# Shaping a minibinder against a C_GCAxxG_C_C family redox protein

A lysine on the target meets three side chains from one binder helix, pairing its charge with one and lying against the other two. The target is a C_GCAxxG_C_C family redox protein from Bacillota, and the binder is a 63-residue minibinder. Nothing here is assayed: all structures and effects on binding are a model's predictions.

Target sequence: MENTTRAEQAVEYKRKCNCAQAVLLAFAPELGKSKEELMAVSSGFGSGMGGMEGTCGAFCGAVMALGMLNKSDKPSKMIAKDMMQEFKEMSGATICGDLKGIKTGKMLCSCDDCVRHGVEVLEKRLAEL

Starting binder: QMTENEKLAKEFAEKYYEKVLEREENGETGDAFDDVMDELAEDFEGDAELQYLVYKFMEELEQ

The predicted pose of the binder on its target:
Amino acid sequence: MENTTRAEQAVEYKRKCNCAQAVLLAFAPELGKSKEELMAVSSGFGSGMGGMEGTCGAFCGAVMALGMLNKSDKPSKMIAKDMMQEFKEMSGATICGDLKGIKTGKMLCSCDDCVRHGVEVLEKRLAEL
Amino acid sequence: QMTENEKLAKEFAEKYYEKVLEREENGETGDAFDDVMDELAEDFEGDAELQYLVYKFMEELEQ
């Protein structure tokens, strides 16, 4: 079947851009921004902001999209807080290095799955708005 | 002055970094380092010290 979920589209995008860019571009049809603008604003979030010490870039991409798509009265930071808890439950952690297991020797979530999870938690929240 | 694990990790880092360069040469220009890190994590599951050292030496090669 040629129909692809948004999560799988984001994984395909990740072959040519970082995980934050990939998640953000998967929501591009709804965002009304140019690809160039979306790529630029998300560019610094890959690899946990370049050293795996930061928050998962895929989740950061989802939060960037949330900020542009939230038309409700609920502050985006409150929605993002709920999204982060769900992302953590699905993925096992929030920090890039913890997800990869570079200090523990146990990967909790692959980059592709983190991208899927970032898309999925945002889609769930948008359906509830 | 390097430990046995450090020598081994450096050798592995060079091999895995070659995988990064191969991916980039084949057009995977966005996230190749991180995708190879997923391979590293799977290959070295259960050996936190060696995995971390390989990652650190790969990081040096990236610069």

That lysine is the target's K100. Every mutation is in the binder, and each variant is compared with its parent, the best design so far.

## Helix 3, helix 2 and the loop leading in

What does A48→Y/Q51→D do in helix 3?

Prediction: The variant is expected to bind worse. In the parent, A48 rests on target T104, and Q51 grazes target K100, G101, I102 and G105. The variant cannot be placed reliably, so contacts do not explain the loss.

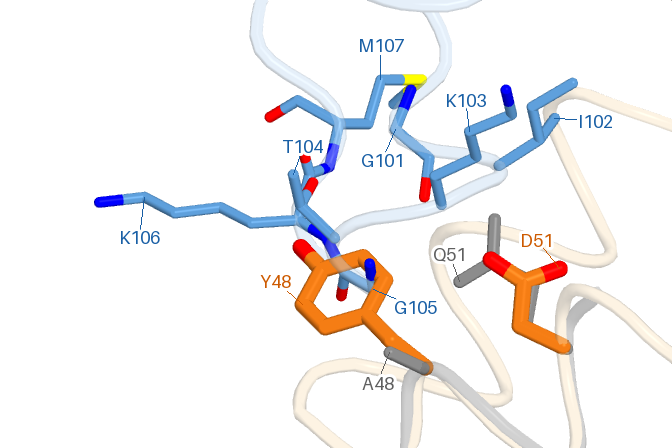
A48→Y/Q51→D is laid onto the parent's pose near target G101 to M107, with old side chains gray, new ones orange and target residues blue. Only one of the repeated predictions is pictured each time, with dashes for its possible hydrogen bonds; the description keeps to bonds found in a majority of the models.

How does G30→A/D35→Y, in the loop and helix 2, fare?

Prediction: It is expected to reduce affinity. G30 lies lightly against target R15 to N18, while D35 forms salt bridges with target K14 and R15. The new pose is uncertain, but losing the charge that pairs with those basic residues is a plausible cost.

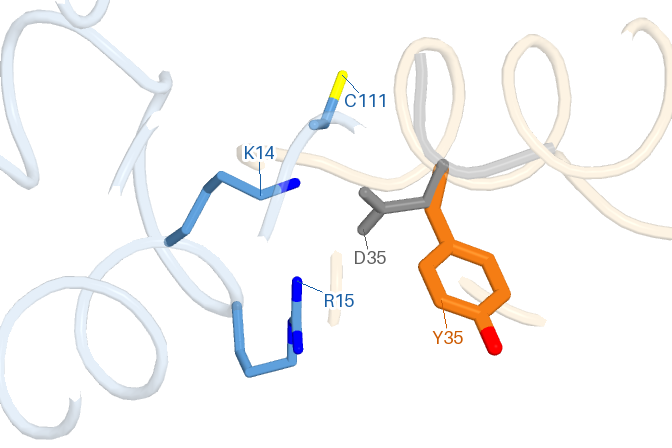
D35→Y is overlaid on the parent's pose beside target K14, R15 and C111.

What follows from M37→V/Q51→I in helices 2 and 3?

Prediction: This variant is predicted to bind far better and becomes the parent. V37 keeps methionine's contacts with target M52 and K100, and I51 packs against target I102 and G105, which glutamine only brushed. F33 now reaches target M52 and D34 gains a backbone hydrogen bond with target K100, although D38 and A41 lose some packing. A closer nonpolar fit probably helps, but neither mutation can be credited alone.

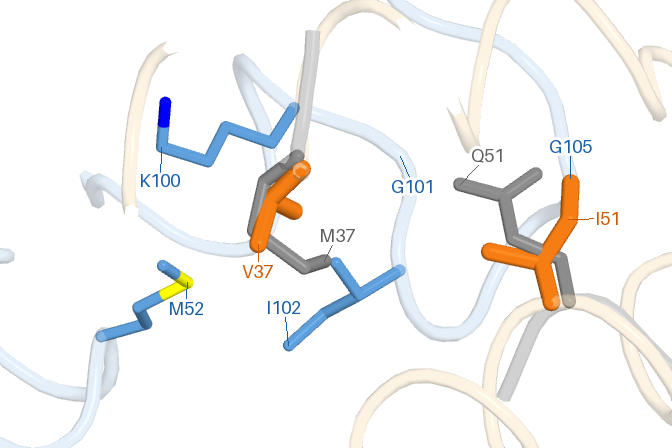
M37→V/Q51→I is shown with target M52, K100, I102 and G105.

What about G30→A/D38→E, in the loop and helix 2?

Prediction: The pair is predicted to be severely damaging. A30 touches target C17, but the backbone hydrogen bonds from positions 29 and 30 to target R15 disappear. E38 stays against target M107 and S110, without aspartate's salt bridge to target K100 or its bond to the target's C111 backbone. Either set of losses could matter.

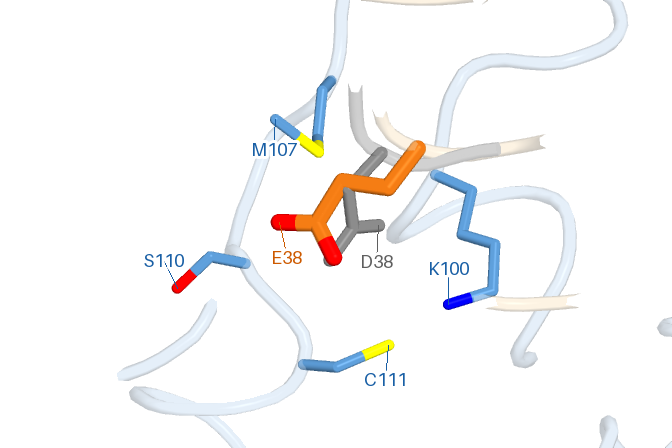
D38→E is shown among target K100, M107, S110 and C111.

Does G30→Q/D34→T, in the same region, change binding?

Prediction: A large drop in affinity is expected. Q30 lies on target C17 and N18, and the loop loses its backbone bonds to target R15 and K16. T34 keeps the hydrogen bond to target S47 and touches target M52, but lets go of target K100. New bonds from D31 apparently cannot compensate.

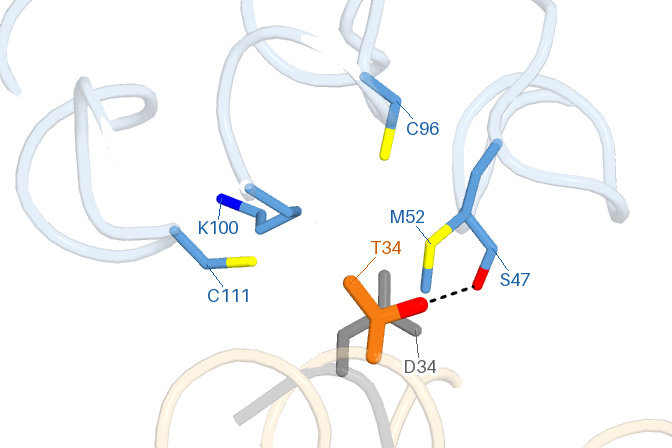
D34→T appears with target S47, M52 and K100.

What happens with A41→W/E42→V, late in helix 2?

Prediction: Binding is predicted to be far worse. In the parent, A41 just reaches target K100 and M107, and E42 leans on that methionine. Tryptophan may be too bulky here, though there is no dependable pose to show it.

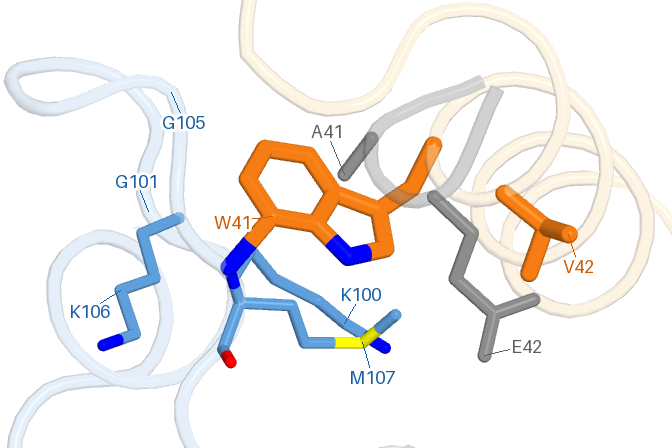
A41→W/E42→V is drawn near target K100, K106 and M107.

## Around the target's K14 and M52

How does D31→S/Y55→F, in the loop and helix 3, compare?

Prediction: It is expected to enhance affinity, and both mutations are carried forward. S31 trades aspartate's salt bridge with target K14 for hydrogen bonds to the backbone of target K14 and C17. F55 keeps tyrosine's contacts with target M52 and I102 and adds target G51. A small hydroxyl may suit the exposed backbone, and a plain ring the nonpolar patch, but their effects are not separated.

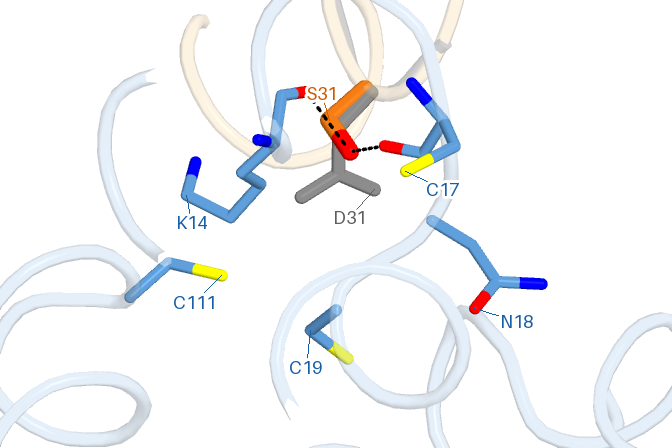
D31→S is shown beside target K14, C17 and N18.

What does D34→E/F55→L do in helices 2 and 3?

Prediction: The variant is predicted to bind worse. E34 retains the hydrogen bonds with target S47 and K100 but leaves target M52, as does F33. L55 misses target G51, and S31 loses its bond to target C17. The longer acid and smaller hydrophobe seem to loosen the fit.

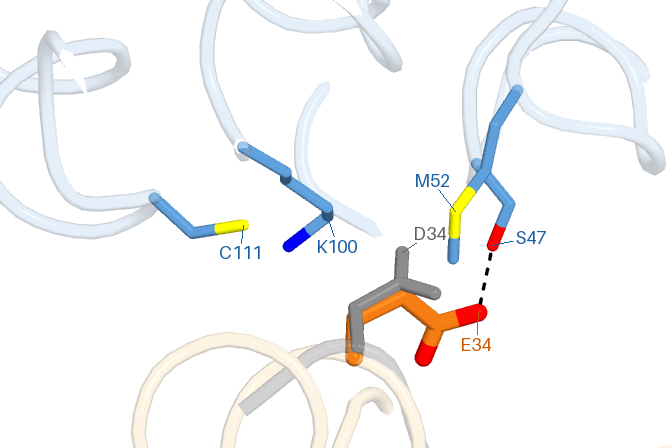
D34→E is drawn with target S47, M52 and K100.

And V37→I/F55→H, on the same helices?

Prediction: Lower affinity is expected. I37 touches target M52 and K100 just as valine does. H55 loses the contact with target G51, and Y52 comes away from target I102. Histidine may be too polar for this patch, though isoleucine's extra bulk could also contribute.

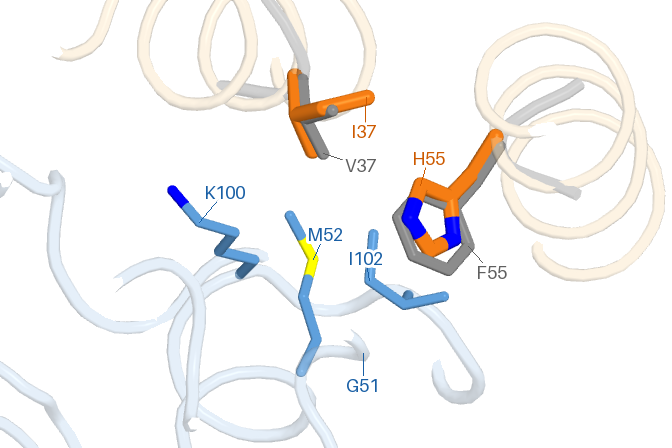
V37→I/F55→H appears with target G51, M52, K100 and I102.

## The loops and the acidic face of helix 2

What comes of G30→A/A41→V, in the loop and helix 2?

Prediction: It is predicted to be damaging. V41 settles against target K100 and M107, which alanine hardly reached. A30 meets target C17, but the loop's backbone bonds from G27, T29 and position 30 to target K16 and R15 give way. The replacements made by N26 and S31 appear insufficient.

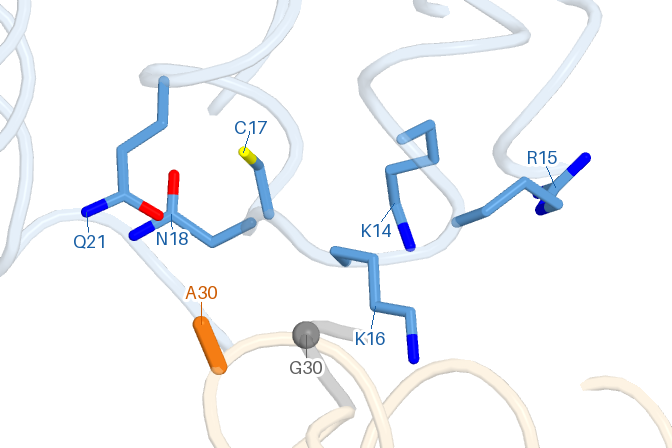
G30→A is shown against target K14 to N18.

How does D35→F/E45→W, in helix 2 and the following loop, fare?

Prediction: It is expected to reduce affinity sharply. The parent's D35 pairs with target K14 and R15, and its E45 with target K106. Neutral aromatic rings cannot form those salt bridges, a likely cost, although the model finds no trustworthy placement.

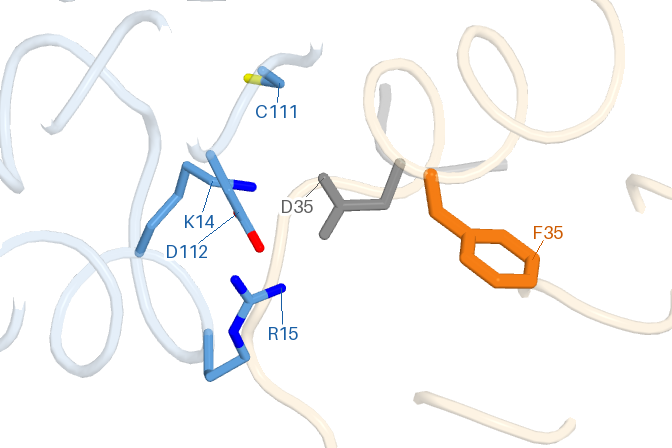
D35→F is laid onto the parent's pose near target K14, R15 and D112.

What does D38→E/A41→V do within helix 2?

Prediction: The pair is predicted to be tolerated, with binding about unchanged, and the parent stays. E38 loses the salt bridge to target K100 but lies against it and keeps the bond to the target's C111 backbone. V41 adds packing on target K100, G101 and M107, perhaps offsetting the losses. This suggests that G30→A was the main liability when paired with either mutation.

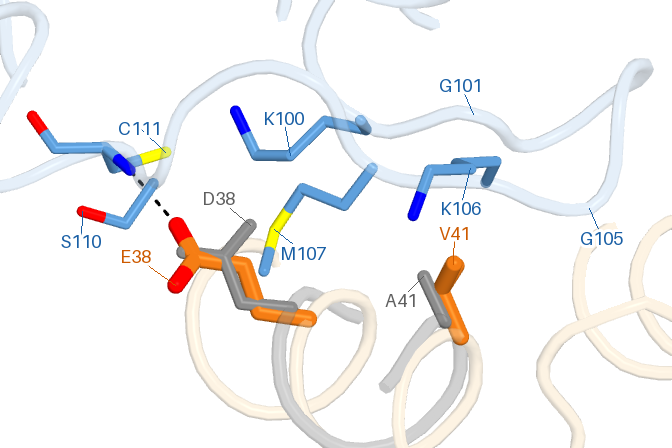
D38→E/A41→V is drawn among target K100, G101, M107 and C111.

What about D35→Y/L50→I in helices 2 and 3?

Prediction: Weaker binding is expected. Y35 gives up the salt bridges to target K14 and R15, instead touching target K14 and C111 and hydrogen bonding to target D112. G27, T29 and G30 also lose their backbone bonds to the target. Position 50 makes no lasting target contact in either form, so the tyrosine is the likelier cause.

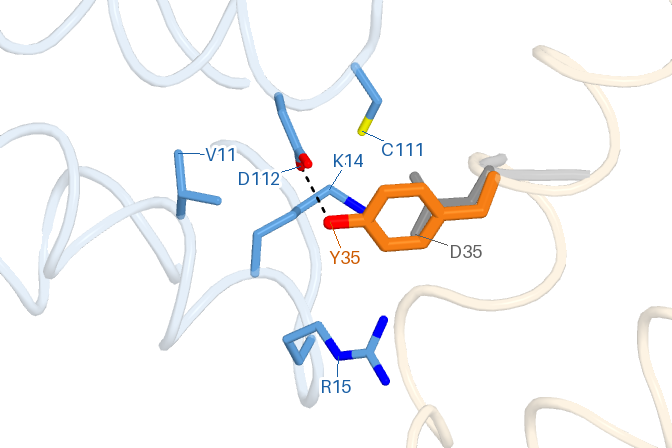
D35→Y appears beside target K14, R15, C111 and D112.

Does G30→L/V37→E, in the loop and helix 2, alter binding?

Prediction: The variant is predicted to bind much worse. It replaces the glycine bonded to target R15 and puts a charge where valine packs against target M52 and K100. Either could disturb the fit, but the pose is too uncertain to tell.

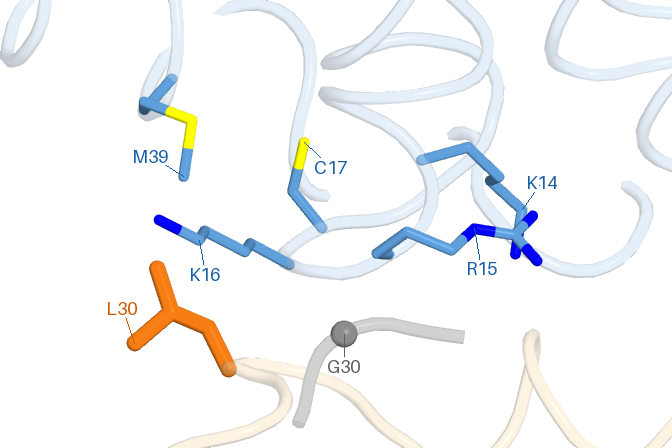
G30→L is shown near target R15, K16 and C17.

What follows from G27→E/T29→P, both in the loop before helix 2?

Prediction: Affinity is expected to fall. E27 preserves the backbone bond to target K16, but P29 loses threonine's bond to target R15, and S31 its bond to target K14. Proline lacks an amide hydrogen and restricts the backbone, which may explain the change.

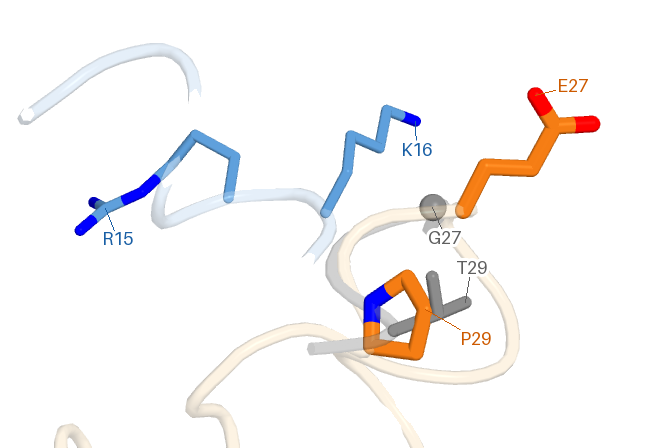
G27→E/T29→P is drawn with target R15 and K16.

How does G30→Y/E45→S, in the loops flanking helix 2, compare?

Prediction: It is predicted to be highly damaging. Y30 spreads across target C17, N18, Q21, M39 and S43, yet the parent's backbone bonds to target R15 and K16 are lost. S45 also forfeits the salt bridge to target K106. Broader packing apparently does not repay these polar contacts.

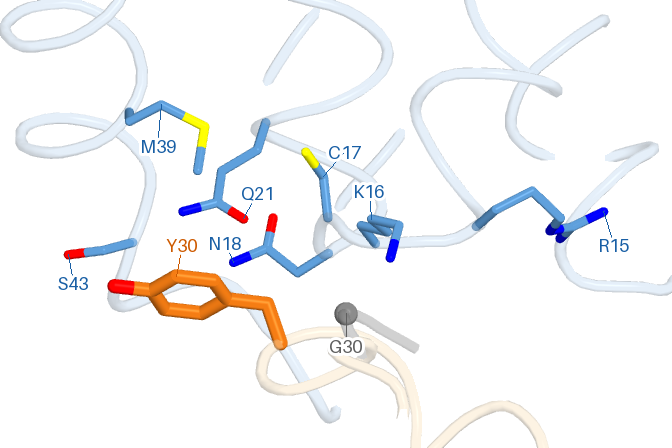
G30→Y is shown with target C17, N18, Q21, M39 and S43.

What happens with G27→Q/G30→L in the loop before helix 2?

Prediction: Far weaker binding is predicted. Q27 only skims target K16, where glycine made a backbone bond. L30 rests on target C17, and neither it nor T29 bonds to target R15. A side chain at position 30 probably prevents the close approach that glycine allows.

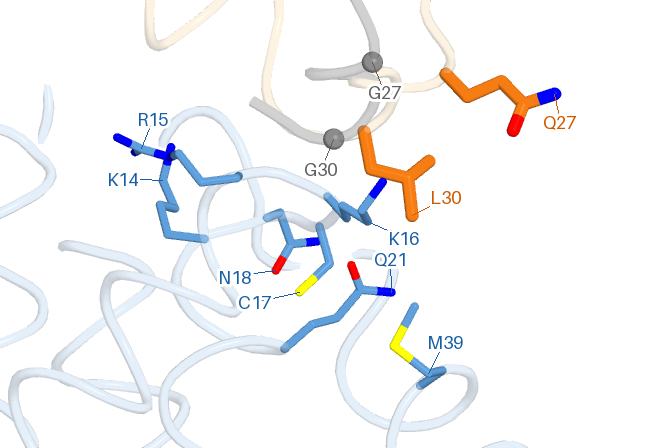
G27→Q/G30→L appears beside target R15, K16 and C17.

## The whole interface

The best design carries D31→S/M37→V/Q51→I/Y55→F. Its interface is modelled with confidence, and it is predicted to bind far better than the starting binder.

Final binder: QMTENEKLAKEFAEKYYEKVLEREENGETGSAFDDVVDELAEDFEGDAELIYLVFKFMEELEQ

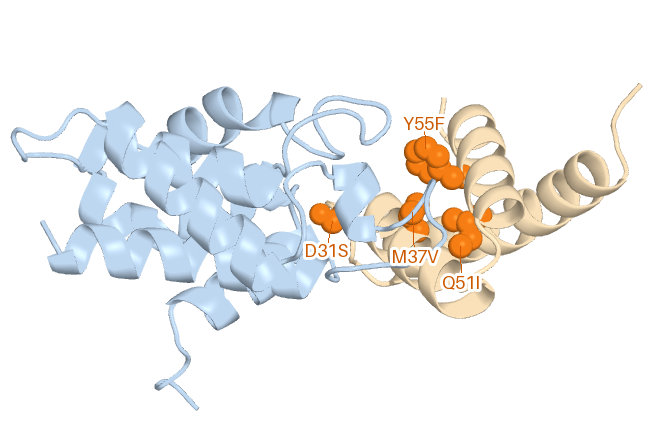
The final complex is shown with the target pale blue, the binder pale orange and the side chains that differ from the start as orange spheres.

The predictions favor a binder loop whose backbone, at G27, T29 and G30, hydrogen bonds to target R15 and K16, with a small polar S31 beside it. They also favor acids facing the target's polar and basic groups: D34 at target S47, D35 at target K14 and R15, D38 at target K100, and E45 at target K106. Over target M52 and I102 they prefer nonpolar packing, from compact V37, branched I51 and aromatic F33 and F55.

The changes to avoid are a side chain at position 30, proline at 29, aromatic rings in place of the acids at 35 and 45, a charge at 37 or 51, and a smaller or more polar residue at 55. Every variant carries two mutations, so these preferences for single positions remain inferences.